Designing a nanobody against a HigA family antitoxin

The target is a bacterial HigA family addiction module antitoxin, or possibly one domain of it: MRISQYQLAKAINVPARRINEIVHGKRAVTPDTGLRLSRYFGLSERFWLNLQMQYDLEVTKDSLQERLDSEVKPLSCHHSKWI

The starting nanobody, numbered sequentially rather than by an antibody scheme: QVQLVESGGGPVEAGGSLRLSCAASGRTLSDYSVAWFRQAPGKEREFLSVLYGIDGKTSIADSVKGRFTMSRDPAKITVYLQMNGLKPEDTAVYYCAATNLRSSSLRIILILLSDWGQGTQVTVSS

Predicted complex (target, then binder):
């Protein structure tokens, strides 16, 4: 089976622009869209949101990684200073 | 248009190994991103792995990481799923799916998987 972006948008009853924006990185997969996609493809209701979350985490880590050690100290590090 | 055919399924004892194949009828899977899924009876379909068409790299789902790997033959005719350390809970129909999109984004590849195989049964006995 071959599916275009337009056919997918029609099949899950969303505007075609929404699918196009998701594919081009301009729009996140929201719970509404994720549930529609999961029903269409026969995947778990959480599948697309978990995938979006993993993507968002990876992108955030790439931009934050160099600052994380300086901006946030683990609680045990501060606590051990007094014990 | 690509018509996909899976093969290599069958019965296997727990702890055993199988290699599944995914091939397109009458052409190579060059530049295709190819993904593996599985579905046990009465359960939802589960994503397992993807081979990215743009660079040939793979990503494996955490649930099977360390046991399953993907590869592609040098002629790019066939994509494989190597399954080691099989367990009864791996019993399912295994599907390959593909899209002719050059993307490094798992999200976009999976949304646009346009070509699906018929599936091959894997049955793991205890």
């Amino acid at each position: 089976m071959r599916i275009s972006q337009y056919q997918l948008a029609k099949a899950i009853n969303v505007p075609a622009r929404r699918i196009n924006e998701i594919v081009h990185g301009k729009r996140a997969v929201t719970p509404d869209t994720g549930l529609r996609l999961s029903r269409y493809f026969g995947l778990s209701e959480r599948f697309w949101l978990n995938l979006q979350m993993q993507y968002d985490l990876e992108v955030t880590k790439d931009s934050l990684q160099e600052r994380l050690d300086s901006e946030v100290k683990p609680l045990s590090c501060h606590h051990s200073k007094w014990i | 248009q690509v018509q996909l055919v899976e093969s290599g399924g069958g019965p296997v004892e727990a702890g055993g190994s199988l290699r599944l194949s995914c091939a397109a009828s009458g052409r190579t899977l060059s530049d295709y991103s190819v993904a593996w899924f599985r579905q046990a009876p009465g359960k939802e379909r589960e994503f397992l792995s993807v081979l990215y068409g743009i660079d040939g790299k793979t990503s494996i789902a955490d649930s099977v990481k360390g046991r399953f790997t993907m590869s592609r033959d040098p002629a790019k005719i066939t994509v494989y799923l190597q399954m080691n350390g099989l367990k009864p809970e791996d019993t399912a129909v295994y599907y390959c799916a593909a899209t002719n999109l050059r993307s490094s984004s798992l999200r976009i590849i999976l949304i646009l998987l346009s070509d699906w195989g018929q599936g091959t049964q894997v049955t793991v006995s205890s």

All structures and outcomes here are computed predictions rather than measurements, and real binding may differ.

In the binder's CDR3 loop, Leu112 rests against the target's Gln5 and Val23. Does p.Leu112Met weaken binding? No, it is predicted to strengthen it. Met112 keeps both contacts and also reaches the target's Ser4, while the binder's Ile111 gains contact with the target's Leu37. A hydrogen bond from the binder's Arg107 to the backbone of the target's Ile22 is lost, as is a salt bridge from the binder's Asp115 to the target's Arg2. The longer, more flexible methionine probably fits well enough to outweigh those losses. This mutant becomes the best design so far.

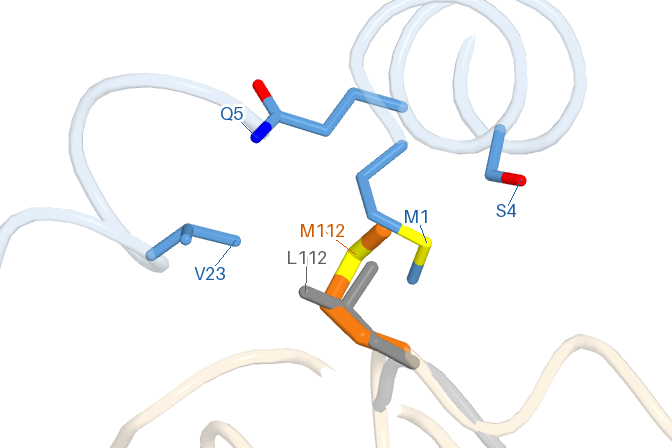
The replacement p.Leu112Met, with the old side chain in gray, the new one in orange and the target's Met1, Ser4, Gln5 and Val23 in blue. Only one of the repeated predictions is pictured each time, with dashes for its possible hydrogen bonds; the discussion ignores those that don't recur across predictions.

Also in CDR3, Thr99 grazes the target's Met1, Leu101 lies against its Met1 and Val23, and Ile108 meets that same valine. Together, p.Thr99Ile, p.Leu101Phe and p.Ile108Leu would impair recognition of the target: true? True, predicted recognition is severely impaired, and no reliable binding arrangement emerges. All the new side chains are hydrophobic, which suggests that shape matters here too, though no single replacement can be blamed.

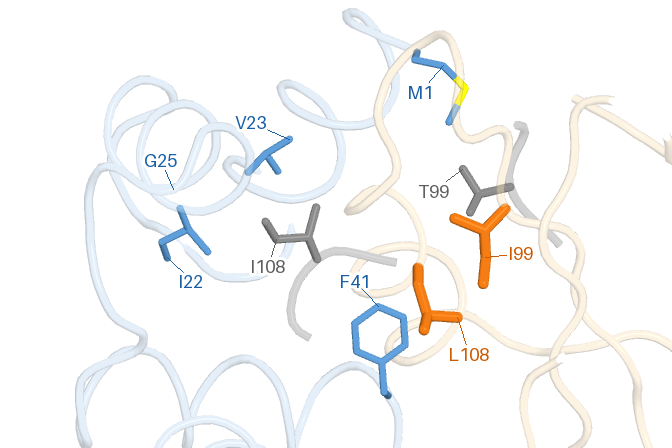
The replacements p.Ile108Leu and p.Thr99Ile, laid onto the earlier pose near the target's Met1, Ile22, Val23 and Phe41.

The binder's Arg107 lies against the target's Leu51, Gln52 and Tyr55 and forms a hydrogen bond with that glutamine. Is the p.Arg107Tyr mutant a weaker or stronger partner for the target? Weaker, it appears from the prediction. Tyr107 keeps these neighbors and adds the target's Val29, but lacks the hydrogen bond. Elsewhere, the binder's Gln1, Ser105 and Leu110 pick up the target's Arg2, Tyr55 and Leu51, respectively, while its Met112 loses the target's Ser4. The added contacts apparently do not repay what is lost.

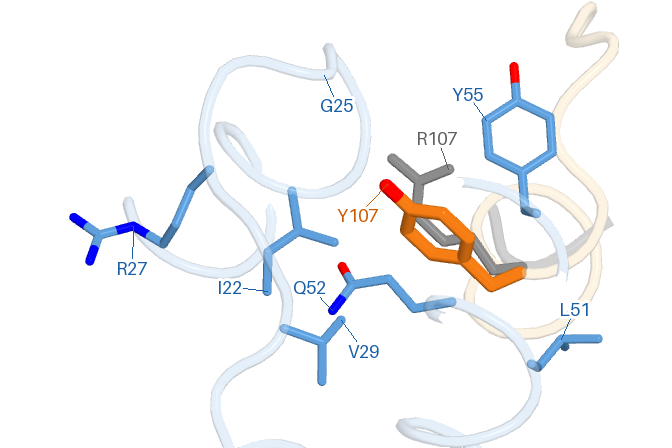
The replacement p.Arg107Tyr among the target's Val29, Leu51, Gln52 and Tyr55.

Ser105 in CDR3 has no lasting contact with the target. Is the p.Ser105Arg mutant a stronger or weaker binder than the best design so far? Much weaker, by prediction, and it cannot be placed on the target with confidence. A new positive charge close to the binder's Arg107 might disturb the loop, but there are no contacts to confirm this.

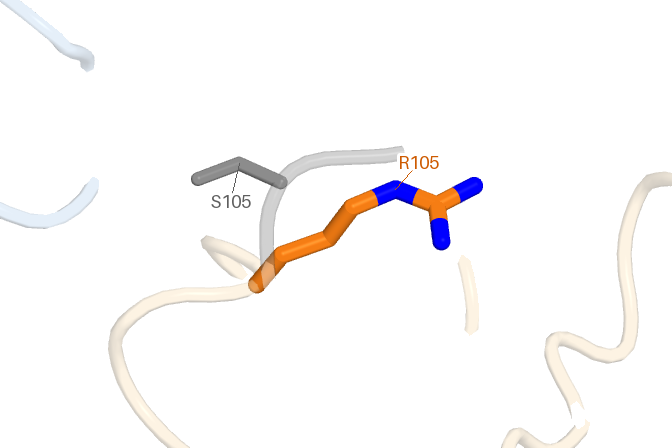
The replacement p.Ser105Arg, laid onto the earlier pose, with no target residue close enough to draw.

The binder's Thr99 only brushes the target's Met1. Suppose someone swaps in p.Thr99Trp: would that be an upgrade for binding? No, a predicted downgrade. The mutant's position on the target is uncertain, so the cause is too, though tryptophan may be too bulky for the base of CDR3.

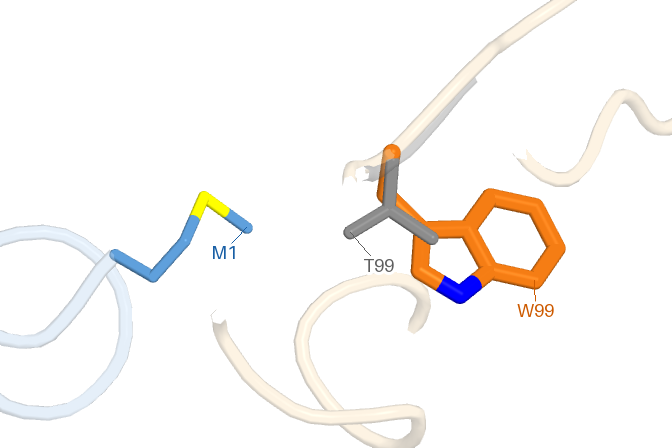
The replacement p.Thr99Trp, laid onto the earlier pose beside the target's Met1.

Neither Gly53 in CDR2 nor Ser105 in CDR3 steadily touches the target, while the binder's Arg107 meets the target's Leu51, Gln52 and Tyr55. What is the expected binding outcome of combining p.Gly53Arg, p.Ser105Arg and p.Arg107Tyr? Probably improved binding. Arg105 rests on the target's Tyr55 and hydrogen bonds to it, Tyr107 covers the target's Val29, Leu51, Gln52 and Tyr55, and Arg53 finds no steady partner. The two CDR3 replacements each fare worse alone, so their value depends on context. Perhaps removing the charge at 107 lets the loop accept one at 105, although a contribution from Arg53 cannot be excluded. All three are carried forward in the best design so far.

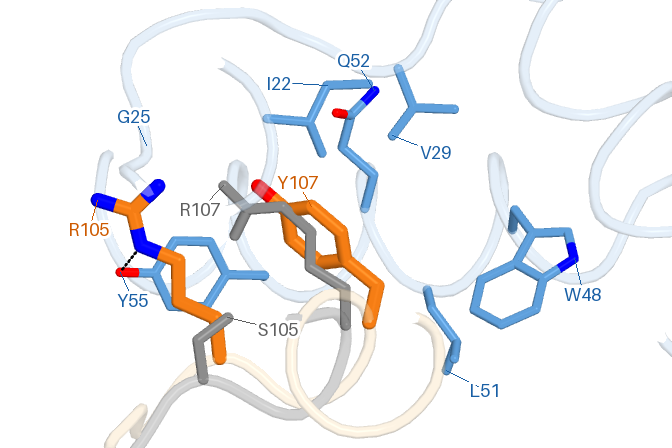
The replacements p.Arg107Tyr and p.Ser105Arg with the target's Val29, Leu51, Gln52 and Tyr55.

The binder's Arg105, Leu106 and Ile108 now touch the target's Tyr55, Leu51 and Val23, respectively. Does combining p.Arg105Leu, p.Leu106Tyr and p.Ile108Leu weaken binding? Yes, predicted binding falls sharply, leaving no trustworthy picture of the complex. Leucine cannot make the arginine's hydrogen bond, and the other replacements reshape hydrophobic contacts, so any of them could be responsible.

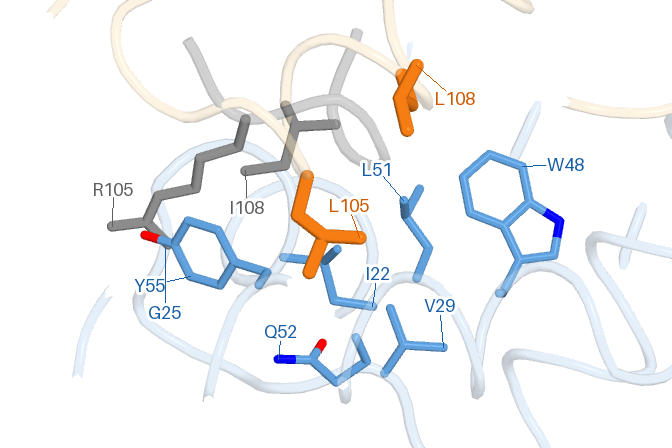
The replacements p.Arg105Leu and p.Ile108Leu with the target's Ile22, Trp48, Leu51 and Tyr55.

Ser103 in CDR3 makes no consistent contact with the target. The replacement p.Ser103Thr would impair recognition: true? True, modelled recognition is impaired. Thr103 makes no consistent contact either, so the interface does not explain the result. Its branched side chain may alter the shape the loop prefers.

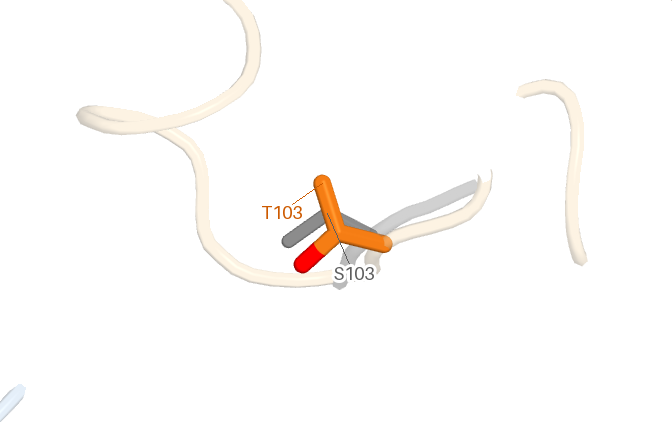
The replacement p.Ser103Thr, with no target residue near enough to show.

The binder's Tyr107 covers the target's Val29, Leu51, Gln52 and Tyr55, its Ile108 meets the target's Val23, and its Ile111 sits against the target's Leu37 and Trp48. Is a mutant with p.Tyr107Thr, p.Ile108Trp and p.Ile111Tyr a weaker or stronger partner? Far weaker, the prediction suggests, and it has no dependable placement. Shrinking one contact residue while enlarging two others plausibly leaves a gap in one place and crowding in another.

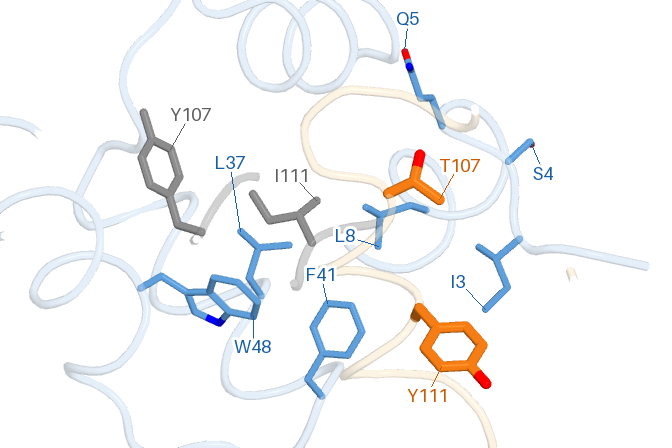
The replacements p.Tyr107Thr and p.Ile111Tyr, laid onto the earlier pose with the target's Leu8, Leu37, Phe41 and Trp48.

Asp31 in CDR1 has no steady partner, whereas the binder's Tyr107 lies on the patch around the target's Leu51 and its Ile108 touches the target's Val23. Is a mutant with p.Asp31Asn, p.Tyr107Arg and p.Ile108Thr a stronger or weaker binder than the best design so far? Much weaker in the prediction, which settles on no clear complex. Arginines at binder positions 105 and 107 again accompany a poor result, but a polar threonine facing a valine could be just as costly.

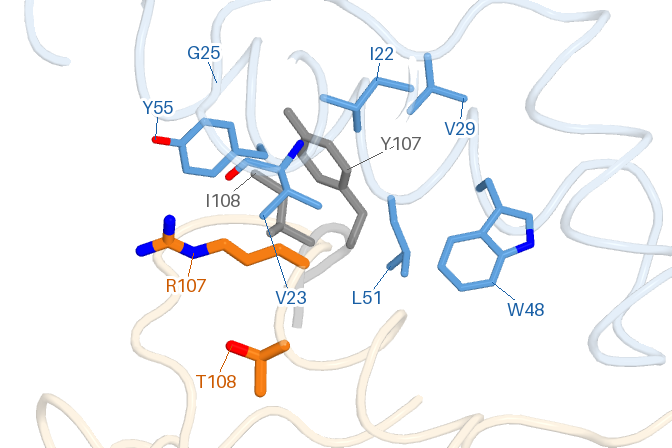
The replacements p.Tyr107Arg and p.Ile108Thr, laid onto the earlier pose with the target's Val23, Val29, Leu51 and Tyr55.

The binder's Arg105 and Tyr107 share the target's Tyr55, and Ser114, late in CDR3, lies against the target's Arg2 and Ile3. Suppose someone swaps in p.Arg105Leu, p.Tyr107Asn and p.Ser114Asp: would that be an upgrade? No, a large predicted downgrade, with the binding geometry left unresolved. Trading a broad aromatic ring for a small polar amide may cost hydrophobic contact, though that effect cannot be separated from the others.

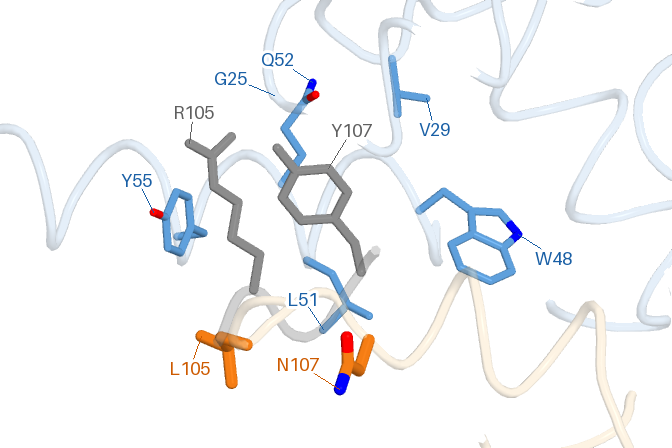
The replacements p.Tyr107Asn and p.Arg105Leu, laid onto the earlier pose with the target's Val29, Leu51, Gln52 and Tyr55.

The binder's Arg105 both leans on and hydrogen bonds to the target's Tyr55. What is the expected binding outcome of p.Arg105Glu? Probably diminished binding. Glu105 still touches that tyrosine but makes no hydrogen bond, and the binder's Tyr107 loses the target's Gln52. The shorter, negatively charged side chain seems to support this stretch of the loop less well.

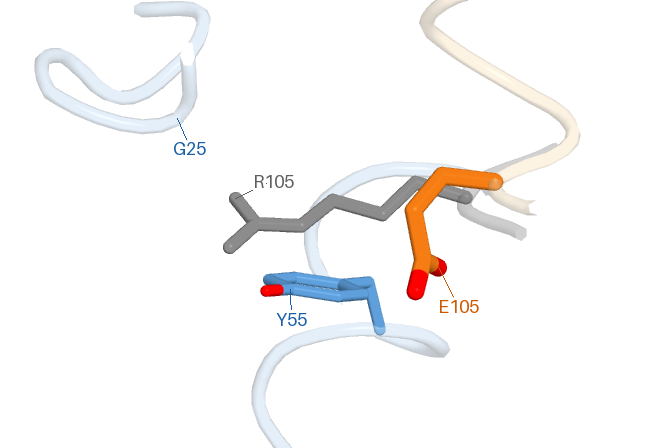
The replacement p.Arg105Glu beside the target's Gly25 and Tyr55.

Asn100 in CDR3 just skims the target's Arg2, while the binder's Arg105 and Tyr107 engage the target's Tyr55 and its surroundings. Does combining p.Asn100Ser, p.Arg105Ser and p.Tyr107Leu weaken binding? No, predicted binding looks about the same. Ser100 grazes the target's Met1, Ser105 has no steady contact, and Leu107 fits against the target's Val29, Trp48, Leu51 and Gln52. Leucine's hydrophobic fit may make up for letting go of the target's Tyr55. With no clear gain, these replacements are not kept.

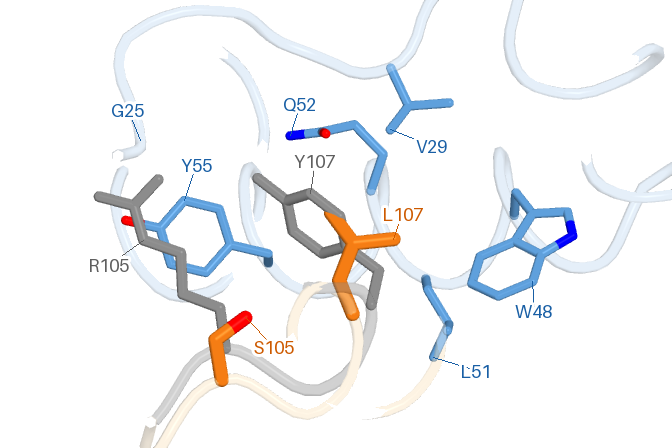
The replacements p.Tyr107Leu and p.Arg105Ser with the target's Val29, Trp48, Leu51, Gln52 and Tyr55.

The binder's small Ser114 sits against the target's Arg2 and Ile3. The replacement p.Ser114Tyr would impair recognition: true? True, and the computed loss is large, with no convincing bound arrangement. There may simply be no room for an aromatic ring so close to the start of the target chain.

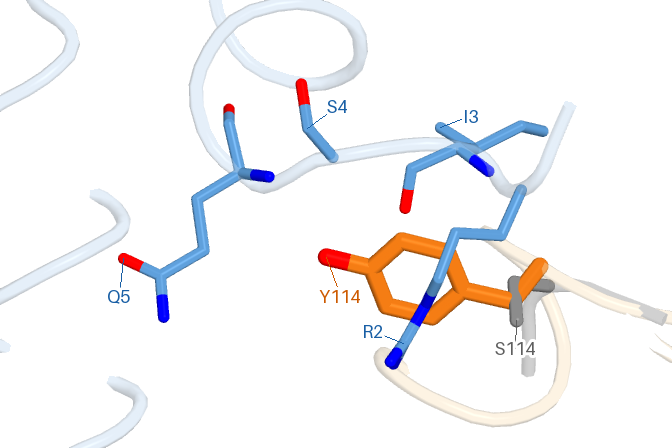
The replacement p.Ser114Tyr, laid onto the earlier pose beside the target's Arg2, Ile3, Ser4 and Gln5.

Leu106 in CDR3 touches the target's Leu51. Is the p.Leu106Ile mutant a weaker or stronger partner for the target? Stronger, it appears from the model. Ile106 keeps that contact, and the binder's Leu110 now reaches the same target leucine, although its Arg105 loses the hydrogen bond to the target's Tyr55. Moving the side chain's branch nearer the backbone may settle the loop more snugly against this helix. The mutant becomes the best design so far.

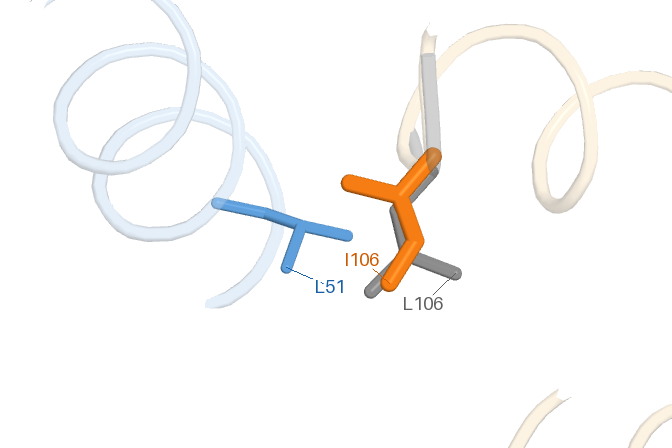
The replacement p.Leu106Ile beside the target's Leu51.

The binder's Asn100 now brushes the target's Met1. Its Leu110 nestles against the target's Phe47, Trp48 and Leu51, and its Ile111 against the target's Leu37 and Trp48. Is a mutant with p.Asn100Gln, p.Leu110Tyr and p.Ile111Ala a stronger or weaker binder than the best design so far? Far weaker, as computed, and its placement is unreliable. Tyrosine may crowd this hydrophobic surface while alanine leaves part of it uncovered, but neither effect is isolated.

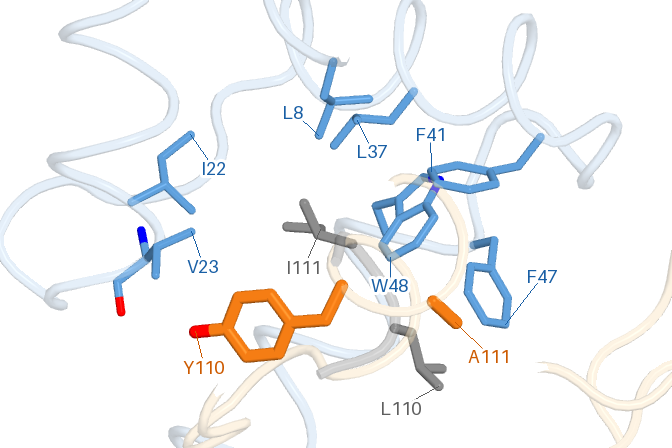
The replacements p.Leu110Tyr and p.Ile111Ala, laid onto the earlier pose with the target's Leu37, Phe41, Phe47 and Trp48.

The binder's Arg105 still rests on the target's Tyr55. Suppose someone swaps in p.Arg105Val: would that be an upgrade for binding? No, a steep predicted downgrade. The nanobody adopts a different pose, in which Val105 meets the target's Leu51 and Gln52. A short, branched hydrophobic residue here seems unable to preserve the earlier arrangement.

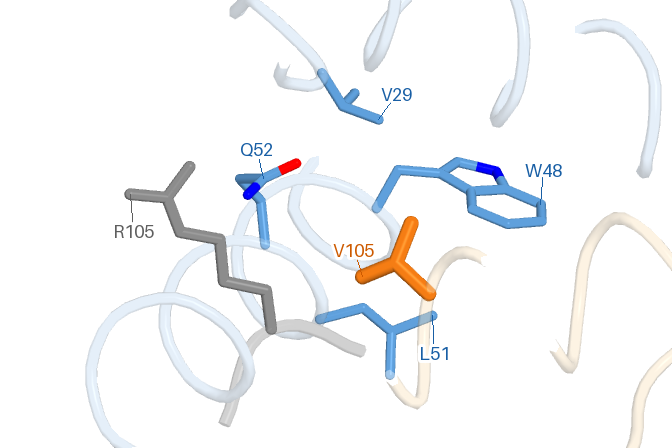
The replacement p.Arg105Val, with the old binder laid onto the new pose near the target's Val29, Trp48, Leu51 and Gln52.

The binder's Ile106 lies against the target's Leu51. What is the expected binding outcome of p.Ile106Thr? Probably diminished binding. Thr106 keeps the contact, and the binder's Arg105 even regains its hydrogen bond to the target's Tyr55. Threonine branches as isoleucine does but is smaller and more polar, which suggests that this position needs hydrophobic bulk as well as shape.

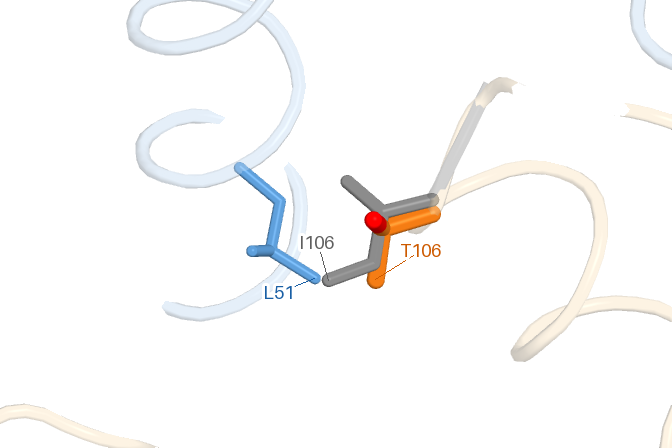
The replacement p.Ile106Thr next to the target's Leu51.

The binder's Asn100 lightly touches the target's Met1, its Arg105 rests on the target's Tyr55, and its Ile111 meets the target's Leu37 and Trp48. Does combining p.Asn100Thr, p.Arg105Ile and p.Ile111Ala weaken binding? Yes, greatly, according to the prediction, which yields no credible complex. A branched hydrophobic residue at 105 and alanine at 111 each echo an earlier poor mutant, and either or both may be at fault.

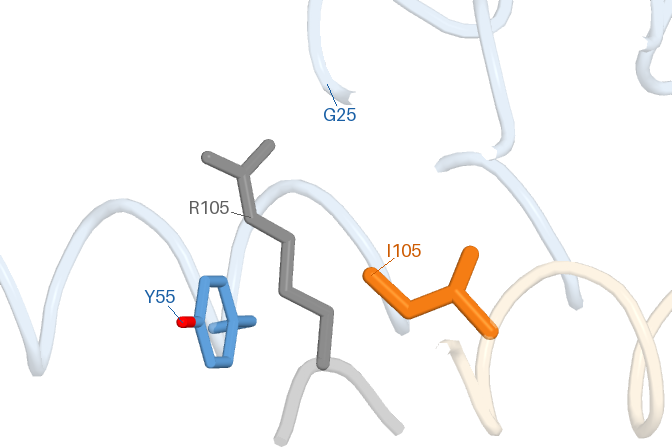
The replacement p.Arg105Ile, laid onto the earlier pose beside the target's Gly25 and Tyr55.

The best design overall carries p.Gly53Arg, p.Ser105Arg, p.Leu106Ile, p.Arg107Tyr and p.Leu112Met. It is predicted to bind far better than the starting nanobody, with a confidently modelled interface. Its sequence is: QVQLVESGGGPVEAGGSLRLSCAASGRTLSDYSVAWFRQAPGKEREFLSVLYRIDGKTSIADSVKGRFTMSRDPAKITVYLQMNGLKPEDTAVYYCAATNLRSSRIYIILIMLSDWGQGTQVTVSS

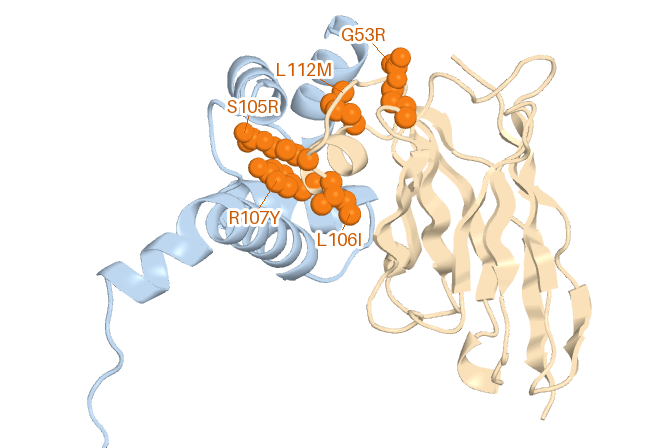
The whole final complex, with the target in pale blue, the binder in pale orange and the side chains that differ from the start as orange spheres.

What does this target want from a binder? The predictions favor a largely hydrophobic CDR3 fitted closely to the target's helices. The binder's Ile106, Leu110 and Ile111 cover the target's Leu37, Phe47, Trp48 and Leu51, while its Leu101, Ile108 and Met112 gather around the target's Val23. Isoleucine is preferred to leucine or threonine at 106, and methionine to leucine at 112. The untested framework contacts complete the interface: the binder's Phe37, Glu44 and Arg45 hold the target's loop from Gly42 to Ser44, and its Phe47 and Trp116 meet the target's Phe47 and Phe41, respectively.

Near the target's Tyr55, the predictions favor Arg105 and Tyr107 together in a binder that also has Arg53, though serine at 105 and leucine at 107 do about as well alongside Ser100. They disfavor arginine at both 105 and 107, valine or glutamate at 105, threonine at 103, and large aromatic residues at 99 or 114. Every mutant that alters binder positions 108, 110 or 111 fares much worse, always in company with other replacements, so keeping those aliphatic side chains is the cautious choice. Overall, predicted binding seems to depend more on a close hydrophobic fit than on keeping any one hydrogen bond or salt bridge.